Engineer: A histidine, set in a loop between an isoleucine and a proline, marks the site on our target, an SMI1/KNR4 family protein from Actinomycetes. The binder is an antibody Fv.

Target sequence: MSRIAELWAAGDVPEWDGLYRADGSAREVEIDSAALSWFDLGAPLDLEELLRGDPEGMTTYGIHPDCFAELPDGSGFVCGGDGAHGSEGFFARLDTDRNLVWVVSMGDSNPFEKVEVHGTAARFFNSLGNSIEIDLTDHDFQL

Starting Fv: VH: QVQLVQSGAEVKKPGASVKVSCKAFGYTFTDYYIHWVRQAPGQGLEWVGWIDPEDGDTNYAQKFQGRVTMTRDTSISTAYMELSRLRSDDTAVYYCARTTDRKGTLLIWGQGTMVTVSS VL: DIQMTQSPSSVSASVGDRVTIACRASESIFVQLNWYQQRPGKAPQLLIYAAKKLESGVPSRFSGSGSGTDFTLTINSLQPEDFATYYCQQGLITPLTFGGGTKLEIK

Backbone model:
């Protein structure tokens, strides 16, 4: 079980802005705070190295009830919500057994409160009504 | 102080309607959802539904769909729950509750309103 | 709908005892589990959210654990004020649902 899968099962996500996949790979994420006008994937991250430097670099996540949906093709679920601090947000993809596929954790997105699924895309809305849309079939989340 | 204050006890006959109010104090009323939860005498807690005070959007448990209406008046920071076509098994204490930042977690509870339905 | 099953329905205990209350969800709710305390004649009060996080002001003798479908509330060294009814509640999917409650009575 990868380190991110262990954190997720314990109710936590990393504090560093990033896309964390269940296979243990991770990438930097950059956003323009809660406005969400842009969302960019960056360089590879090493979550194990980050946690060695700060073993408490995690936050307790909370899934919001309006931000949890089964995918129409039956391949799993998407969800989103908050962290322990009011500016934190996340969204995630889960497999059919509700195991983590990946999670995006962000310190300044605000919480995600709603998700809409259209075909192969999911759109996650934050507390201000701004959103990020993810193509669920694209490994690099091409925007 | 953050608190929710509910209207007083009601005694109703079967077939009537009841409207319970829940007035919010000490916080920005539109920032948090209001849930309604009931408890029949000697029984457990049962979720009735919620309202988002900001836009008035609601979600009702299926067993109440068609009989319950949740509303709010943001000018007086007050939420309402109206239950129609009352029957004796609607006899319960009705609570309003405000969430934390998490919409599924109930932090601030009103004192409860006893609604008694009897012939 | 997600059903929440609590056990036991009641327990008798003495001041100073340790008590454990179980809660089971009919499907995985991750860690989206809350615990409430209700004293006779009073509204419920939030004790624990996210399965294990103590709400502000809740004494450290209360603890929660579990994830997925199986959850536990533990009260260490019971105090007189802890004799109440305890409810678990899932916050993942509407309709939100509560366990049937566990009444903790003084022996």
């Amino acid at each position: 079980m990868s380190r991110i899968a262990e954190l997720w099962a314990a109710g936590d996500v990393p504090e560093w802005d990033g896309l964390y996949r269940a296979d243990g790979s991770a990438r930097e994420v950059e956003i323009d705070s809660a406005a969400l006008s842009w969302f960019d994937l960056g360089a590879p991250l090493d979550l194990e190295e980050l946690l060695r430097g700060d073993p408490e670099g995690m936050t307790t996540y909370g899934i919001h009830p309006d931000c949890f949906a089964e995918l129409p093709d039956g391949s799993g679920f998407v969800c989103g919500g908050d962290g322990a601090h009011g500016s934190e947000g996340f969204f995630a993809r889960l497999d059919t057994d509700r195991n983590l596929v990946w999670v995006v954790s962000m310190g300044d997105s605000n919480p995600f409160e709603k998700v809409e699924v259209h075909g192969t895309a999911a759109r996650f809305f934050n507390s201000l009504g701004n959103s990020i849309e993810i193509d669920l079939t694209d490994h690099d989340f091409q925007l | 102080q953050v608190q929710l204050v509910q209207s007083g006890a009601e005694v109703k006959k079967p077939g009537a309607s009841v409207k319970v109010s829940c007035k919010a104090f000490g916080y920005t009323f539109t920032d948090y959802y209001i849930h309604w939860v009931r408890q029949a005498p000697g029984q457990g807690l049962e979720w009735v539904g919620w309202i988002d005070p900001e836009d008035g959007d609601t979600n009702y448990a299926q067993k109440f769909q068609g009989r319950v209406t949740m509303t709010r008046d943001t000018s007086i920071s007050t939420a309402y729950m109206e239950l129609s076509r009352l029957r004796s098994d609607d006899t319960a204490v009705y609570y309003c509750a405000r969430t934390t930042d998490r919409k599924g977690t109930l932090l601030i509870w009103g004192q409860g309103t006893m609604v008694t339905v009897s012939s | 709908d997600i059903q929440m099953t609590q056990s036991p329905s009641s327990v008798s205990a003495s001041v100073g005892d340790r008590v454990t209350i179980a809660c089971r969800a009919s499907e995985s709710i991750f860690v989206q589990l809350n615990w409430y305390q209700q004293r006779p004649g009073k509204a419920p009060q939030l004790l624990i959210y996210a399965a294990k996080k103590l709400e502000s002001g809740v004494p450290s003798r209360f603890s929660g654990s579990g994830s997925g479908t199986d959850f536990t509330l533990t009260i260490n060294s019971l105090q007189p004020e802890d004799f109440a009814t305890y409810y678990c509640q899932q916050g993942l999917i509407t309709p939100l649902t509560f366990g049937g409650g566990t009444k903790l009575e003084i022996k």

Analyst: None of these binders has been made or assayed, so all structures and binding effects are predictions. Numbering runs sequentially along each chain and follows no antibody scheme. Binder residues are marked heavy or light, and the rest are the target's. Each design is compared with the template, the best one so far, which at first is the starting Fv.

Engineer: What does heavy G104K do in CDR-H3?

Analyst: It is strongly disfavored by the calculation. The glycine just grazes target P65, and with lysine the Fv cannot be placed reliably. There may be no room for a long, charged side chain so near the target's loop.

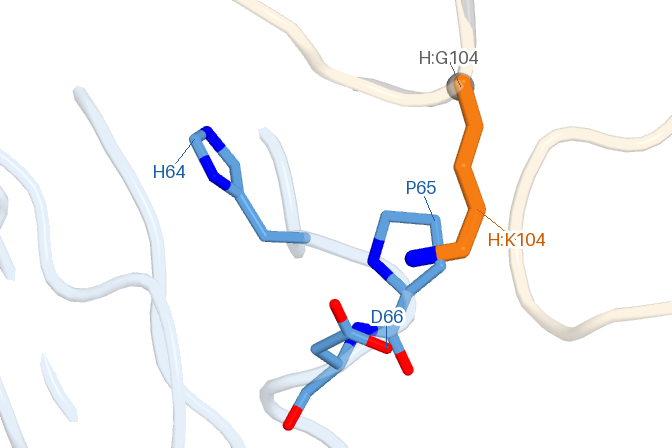
Heavy G104K laid onto the template's pose near target H64, P65 and D66, with the old side chain gray, the new one orange and target residues blue. In every panel, a dashed line is a polar contact in that particular model; the text follows the consensus of the predictions, so the two can differ.

Engineer: And heavy R102S, in the same CDR?

Analyst: That design is expected to be a much weaker binder. The arginine hydrogen-bonds to the backbone of target T60 and Y61, lies against G62 and forms a salt bridge with D82. Serine yields no trustworthy model of the complex, presumably because it is too short to cover that surface.

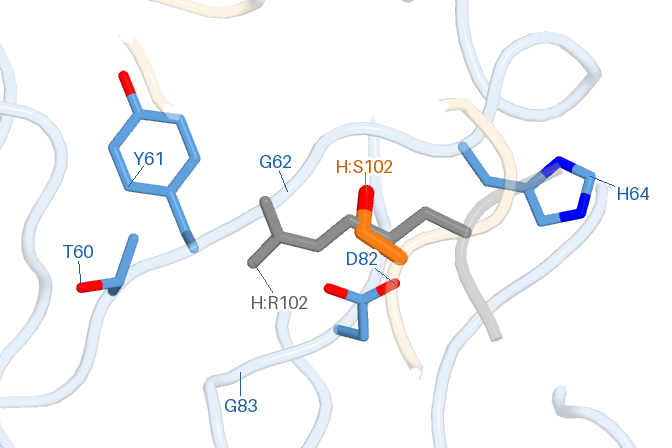
Heavy R102S with target T60, Y61, G62, H64, D82 and G83.

Engineer: How does heavy K103H fare next door?

Analyst: It comes out behind in the prediction. The lysine forms a salt bridge with target E113. Histidine still touches E113 and adds a hydrogen bond to target H64, but it is mostly uncharged, and the new bond apparently does not repay the lost ion pair.

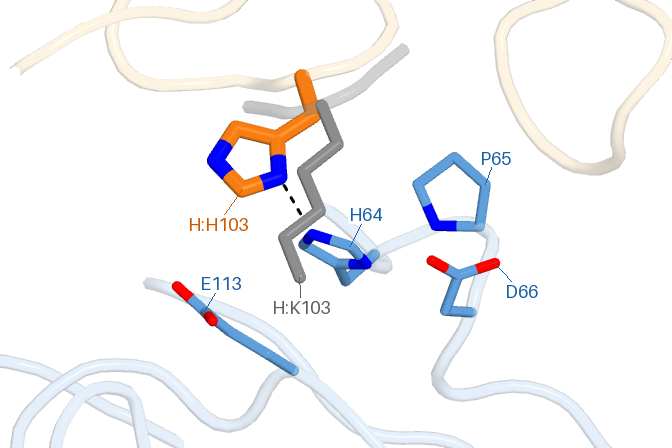
Heavy K103H with target H64, P65, D66 and E113.

Engineer: What about light F30L, in CDR-L1?

Analyst: It is predicted to improve binding and becomes the template. The phenylalanine contacts target I63, F68, L94 and R98. Leucine keeps only R98, which light S28 now also rests against. These contacts don't readily explain the gain, though a smaller hydrophobic side chain may let the CDR settle more comfortably.

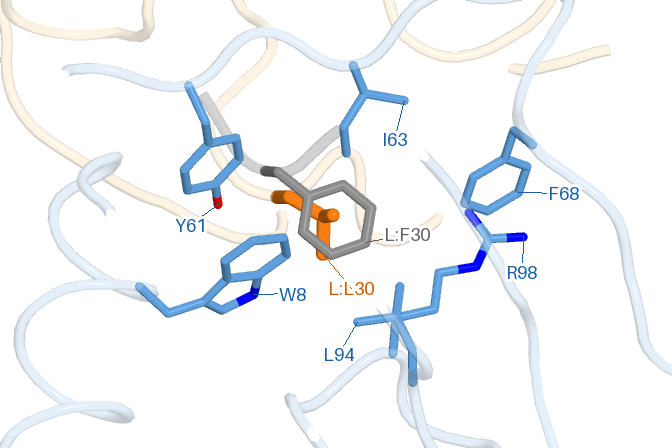
Light F30L with target W8, Y61, I63, F68, L94 and R98.

Engineer: In CDR-L3, what comes of light L96D?

Analyst: The change is expected to reduce affinity sharply. The leucine brushes target P65, while aspartate makes no lasting contact. Light L30 gains target L94 and light K52 pairs with D12, but heavy W50 loses P65 and D66, and heavy R102 loses its bond to T60. A charge is probably costly in this sheltered spot where the two chains meet.

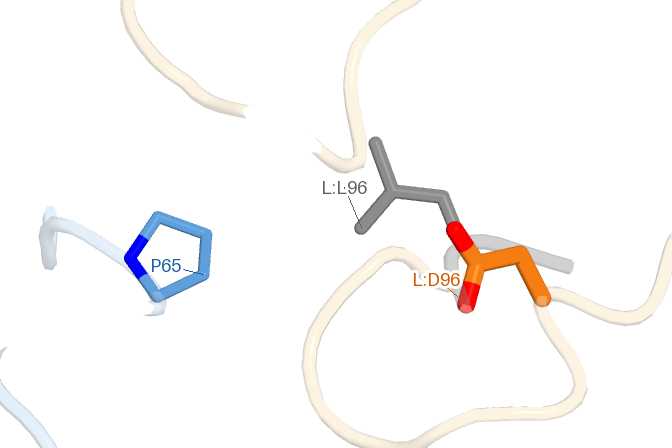
Light L96D beside target P65.

Engineer: And light L92F, also in CDR-L3?

Analyst: It comes out ahead in the prediction and joins the template. Both side chains sit against target I63 and F68, so the ring may simply fill that hydrophobic patch better. Elsewhere, heavy Y33 and heavy W50 engage target H64. There are costs too: heavy R102 loses its bonds to T60 and D82, heavy K103 loses its salt bridge to E113, and heavy D52 comes near that like-charged glutamate.

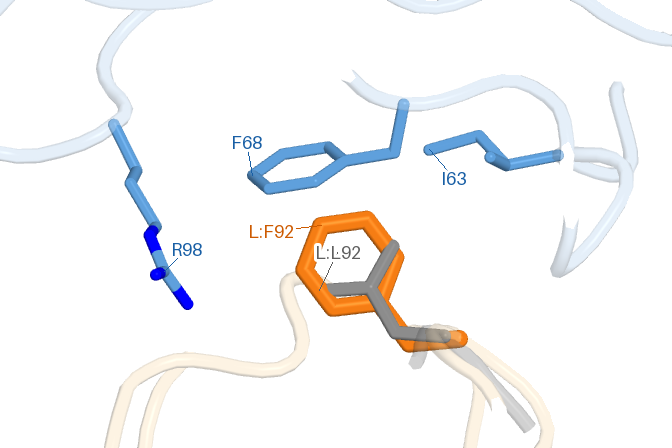
Light L92F with target I63, F68 and R98.

Engineer: Two positions along, what does light T94L do?

Analyst: Predicted binding is about the same, so the template keeps threonine. It touches target P65, shares a backbone hydrogen bond with it, and bonds to D66. Leucine leans on both residues without those bonds, and heavy N59 also loses its bond to D66. Added nonpolar contact may offset the polar losses.

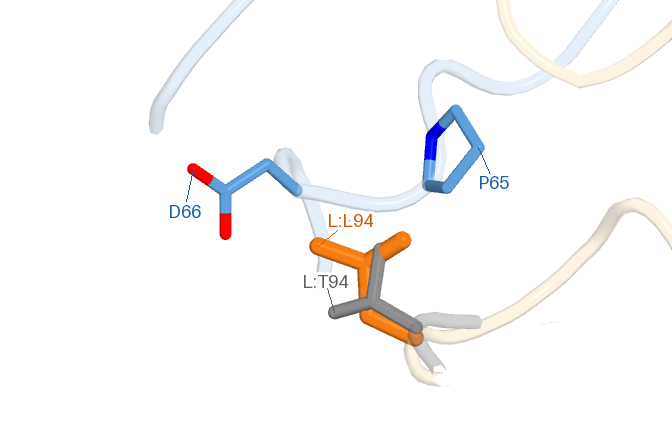
Light T94L beside target P65 and D66.

Engineer: Where does light F92S land?

Analyst: Far behind in the prediction. The ring's contacts with target I63 and F68 give way to a backbone hydrogen bond with D66 as the Fv shifts. Heavy Y33 loses H64, and heavy W50 loses H64 and D66, which suggests the ring helps position both chains.

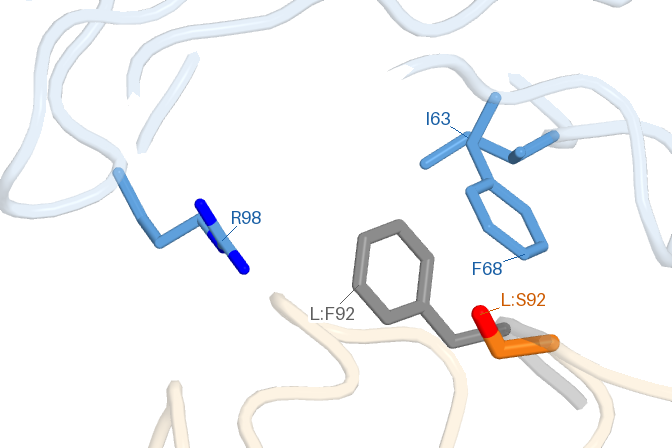
Light F92S with target I63, F68 and R98.

Engineer: And asparagine there, light F92N?

Analyst: The calculation heavily disfavors it. Where phenylalanine presses against target I63 and F68, asparagine only skims them, along with H64, P65 and R98. A small polar amide seems a poor partner for this hydrophobic pair.

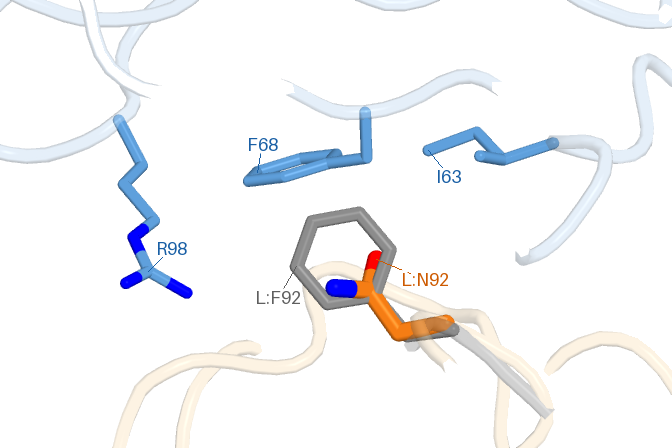
Light F92N with target I63, F68 and R98.

Engineer: What happens with its neighbor, in light I93R?

Analyst: It is predicted to impair binding severely. Arginine keeps the isoleucine's contact with target F68 but brings a positive charge close to R98, so repulsion is a likely cause. Heavy Y33 and heavy W50 also come away from H64, although heavy R102 regains T60 and light V31 meets Y61.

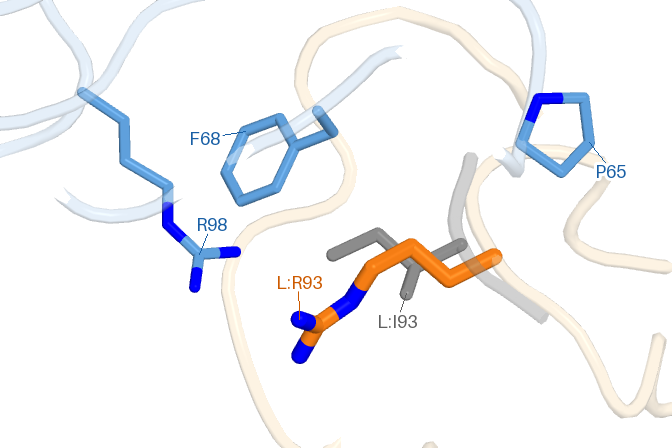
Light I93R with target P65, F68 and R98.

Engineer: How about light G91W, in the same CDR?

Analyst: A much weaker binder is expected. The glycine sits lightly against target I63 and P65. Tryptophan makes fuller contact with G62 and P65, and heavy R102 recovers T60 and D82, but light T94 loses its packing against P65 and its bond to D66. The indole probably crowds the existing fit.

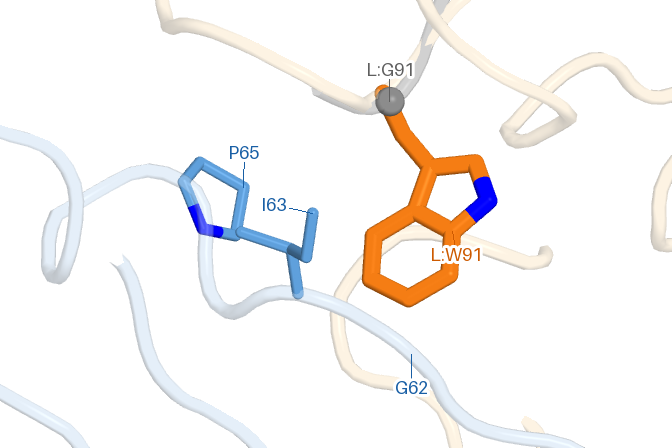
Light G91W with target G62, I63 and P65.

Engineer: Back in CDR-L1, what is the result for light V31Y?

Analyst: It falls far behind in the prediction. Valine hardly reaches target A9, G11 and Y61, whereas tyrosine lies along A9, A10 and G11 and hydrogen-bonds to the A9 backbone. Light T94 again loses contacts with P65 and D66, so the extra bulk may lever CDR-L3 out of place.

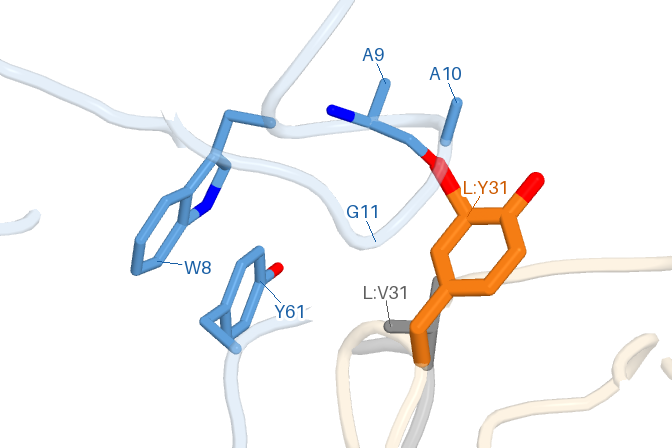
Light V31Y with target W8, A9, A10, G11 and Y61.

Engineer: What does light F92W give in CDR-L3?

Analyst: It is expected to reduce affinity greatly. Tryptophan retains target I63 and F68 and extends to L94 and R98, while heavy R102 and heavy K103 recover their salt bridges. However, heavy W50 loses H64, light K53 loses D12, and light T94 no longer rests against P65. The larger ring may overfill the space and disturb its neighbors.

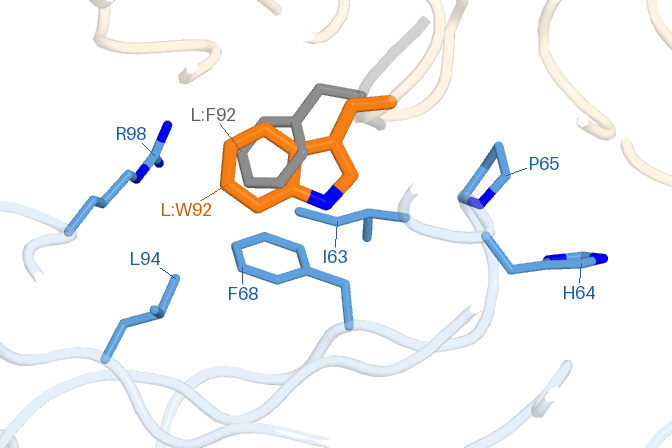
Light F92W with target I63, H64, P65, F68, L94 and R98.

Engineer: And light F92G?

Analyst: That change is disfavored by a wide margin in the calculation, and no dependable placement of the Fv emerges. Glycine has no side chain to offer target I63 and F68, and it may also loosen the CDR.

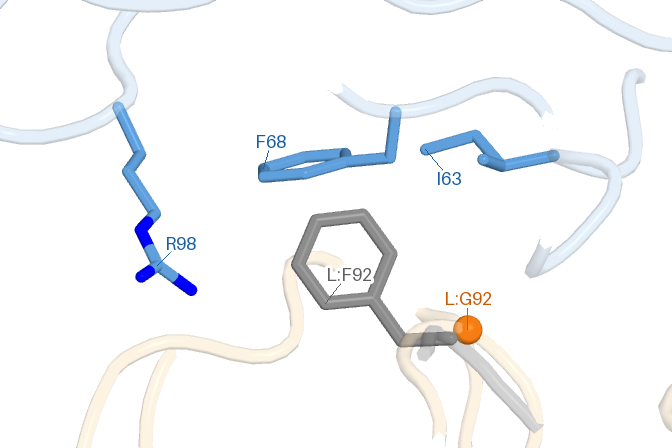
Light F92G with target I63, F68 and R98.

Engineer: Over in CDR-L2, how does light K53H compare?

Analyst: It comes out roughly level in the prediction, and lysine stays in the template. The lysine forms a salt bridge with target D12 and touches T60. Histidine only grazes T60, while heavy R102 regains its bond to that residue's backbone. The D12 bridge seems either to contribute little or to be easily compensated.

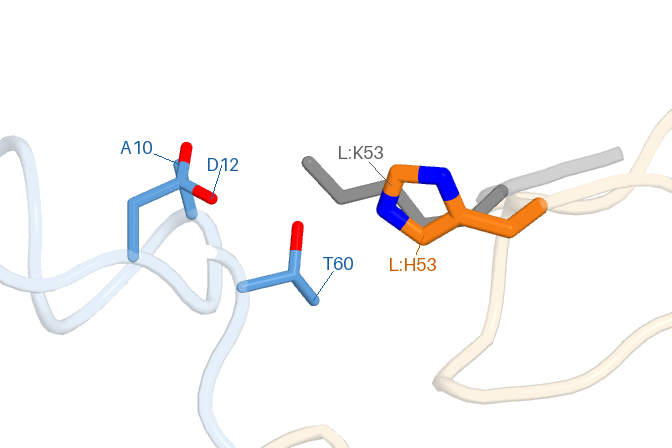
Light K53H with target A10, D12 and T60.

Engineer: What about heavy W50N, in CDR-H2?

Analyst: The design is expected to be a far weaker binder. Tryptophan spans target H64, P65 and D66, while asparagine holds no consistent contact. Light Q32 loses its bond to the I63 backbone and light T94 its packing against P65. New contacts, such as heavy Y33 with D66, apparently cannot replace a broad ring against this loop.

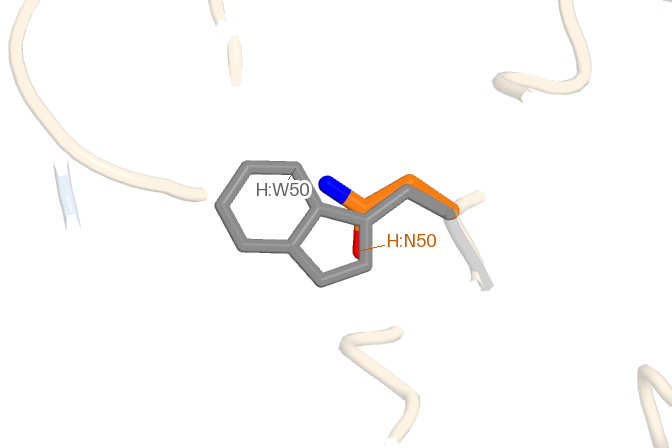
Heavy W50N, with the template laid onto the new pose and no target residue close enough to draw.

Engineer: And heavy R102F, in CDR-H3?

Analyst: It is favored by the calculation and becomes the template. Before the change, the arginine contacts only target G62. Phenylalanine spreads across T60, Y61, G62, D82, G83 and A84, where glycines and alanine leave backbone accessible to a flat ring. Taken with the serine result, this suggests that covering the surface matters more than carrying a charge.

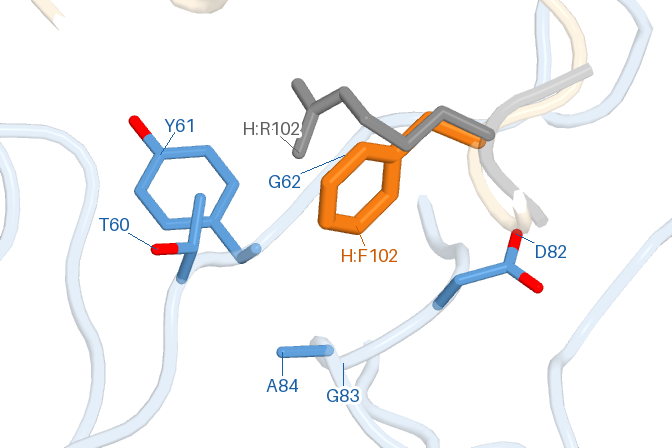
Heavy R102F with target T60, Y61, G62, D82, G83 and A84.

Engineer: Which design ranks highest overall?

Analyst: The one with heavy R102F and light F30L/L92F, which comes out far ahead of the starting Fv in the prediction and has a confidently modelled interface.

Its sequence: VH: QVQLVQSGAEVKKPGASVKVSCKAFGYTFTDYYIHWVRQAPGQGLEWVGWIDPEDGDTNYAQKFQGRVTMTRDTSISTAYMELSRLRSDDTAVYYCARTTDFKGTLLIWGQGTMVTVSS VL: DIQMTQSPSSVSASVGDRVTIACRASESILVQLNWYQQRPGKAPQLLIYAAKKLESGVPSRFSGSGSGTDFTLTINSLQPEDFATYYCQQGFITPLTFGGGTKLEIK

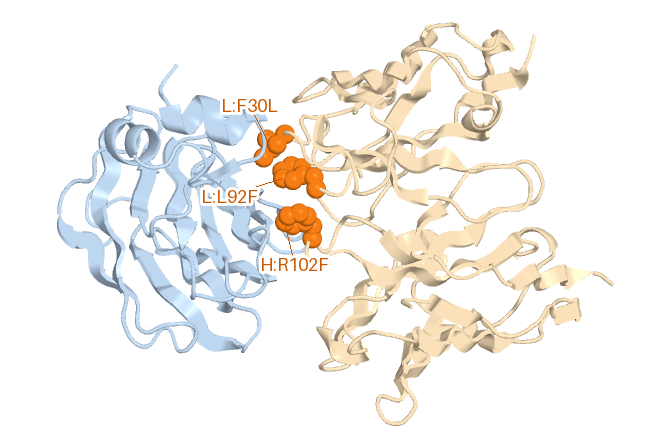
The whole final complex, with the target pale blue, the binder pale orange and side chains that differ from the start as orange spheres.

Engineer: So what does this target want from a binder?

Analyst: The predictions favor aromatic rings of well-matched size in three places. Light F92 covers target I63 and F68, where leucine does less well and tryptophan, serine, asparagine and glycine do far worse. Heavy F102 covers the surface around G62 and G83, and heavy W50 lies along H64, P65 and D66. At light 30, leucine is preferred to phenylalanine, and in the final model it reaches target W8, I63, L94 and R98.

Around that core, they favor hydrophobic light I93 against F68 and light L96 against P65, and lysine over histidine at heavy 103, which ends up paired with target D82. Light 53 and light 94 each tolerate the one alternative modelled. Heavy Y33, heavy N59, light E27 and light Q32 add polar contacts, though no change probes them directly.

The predictions argue against bulk in place of heavy G104, light G91 or light V31, against a positive charge at light 93 beside target R98, and against an acid at light 96. Extra contacts from a larger side chain tend not to pay when the hold on the target's H64 to D66 loop loosens.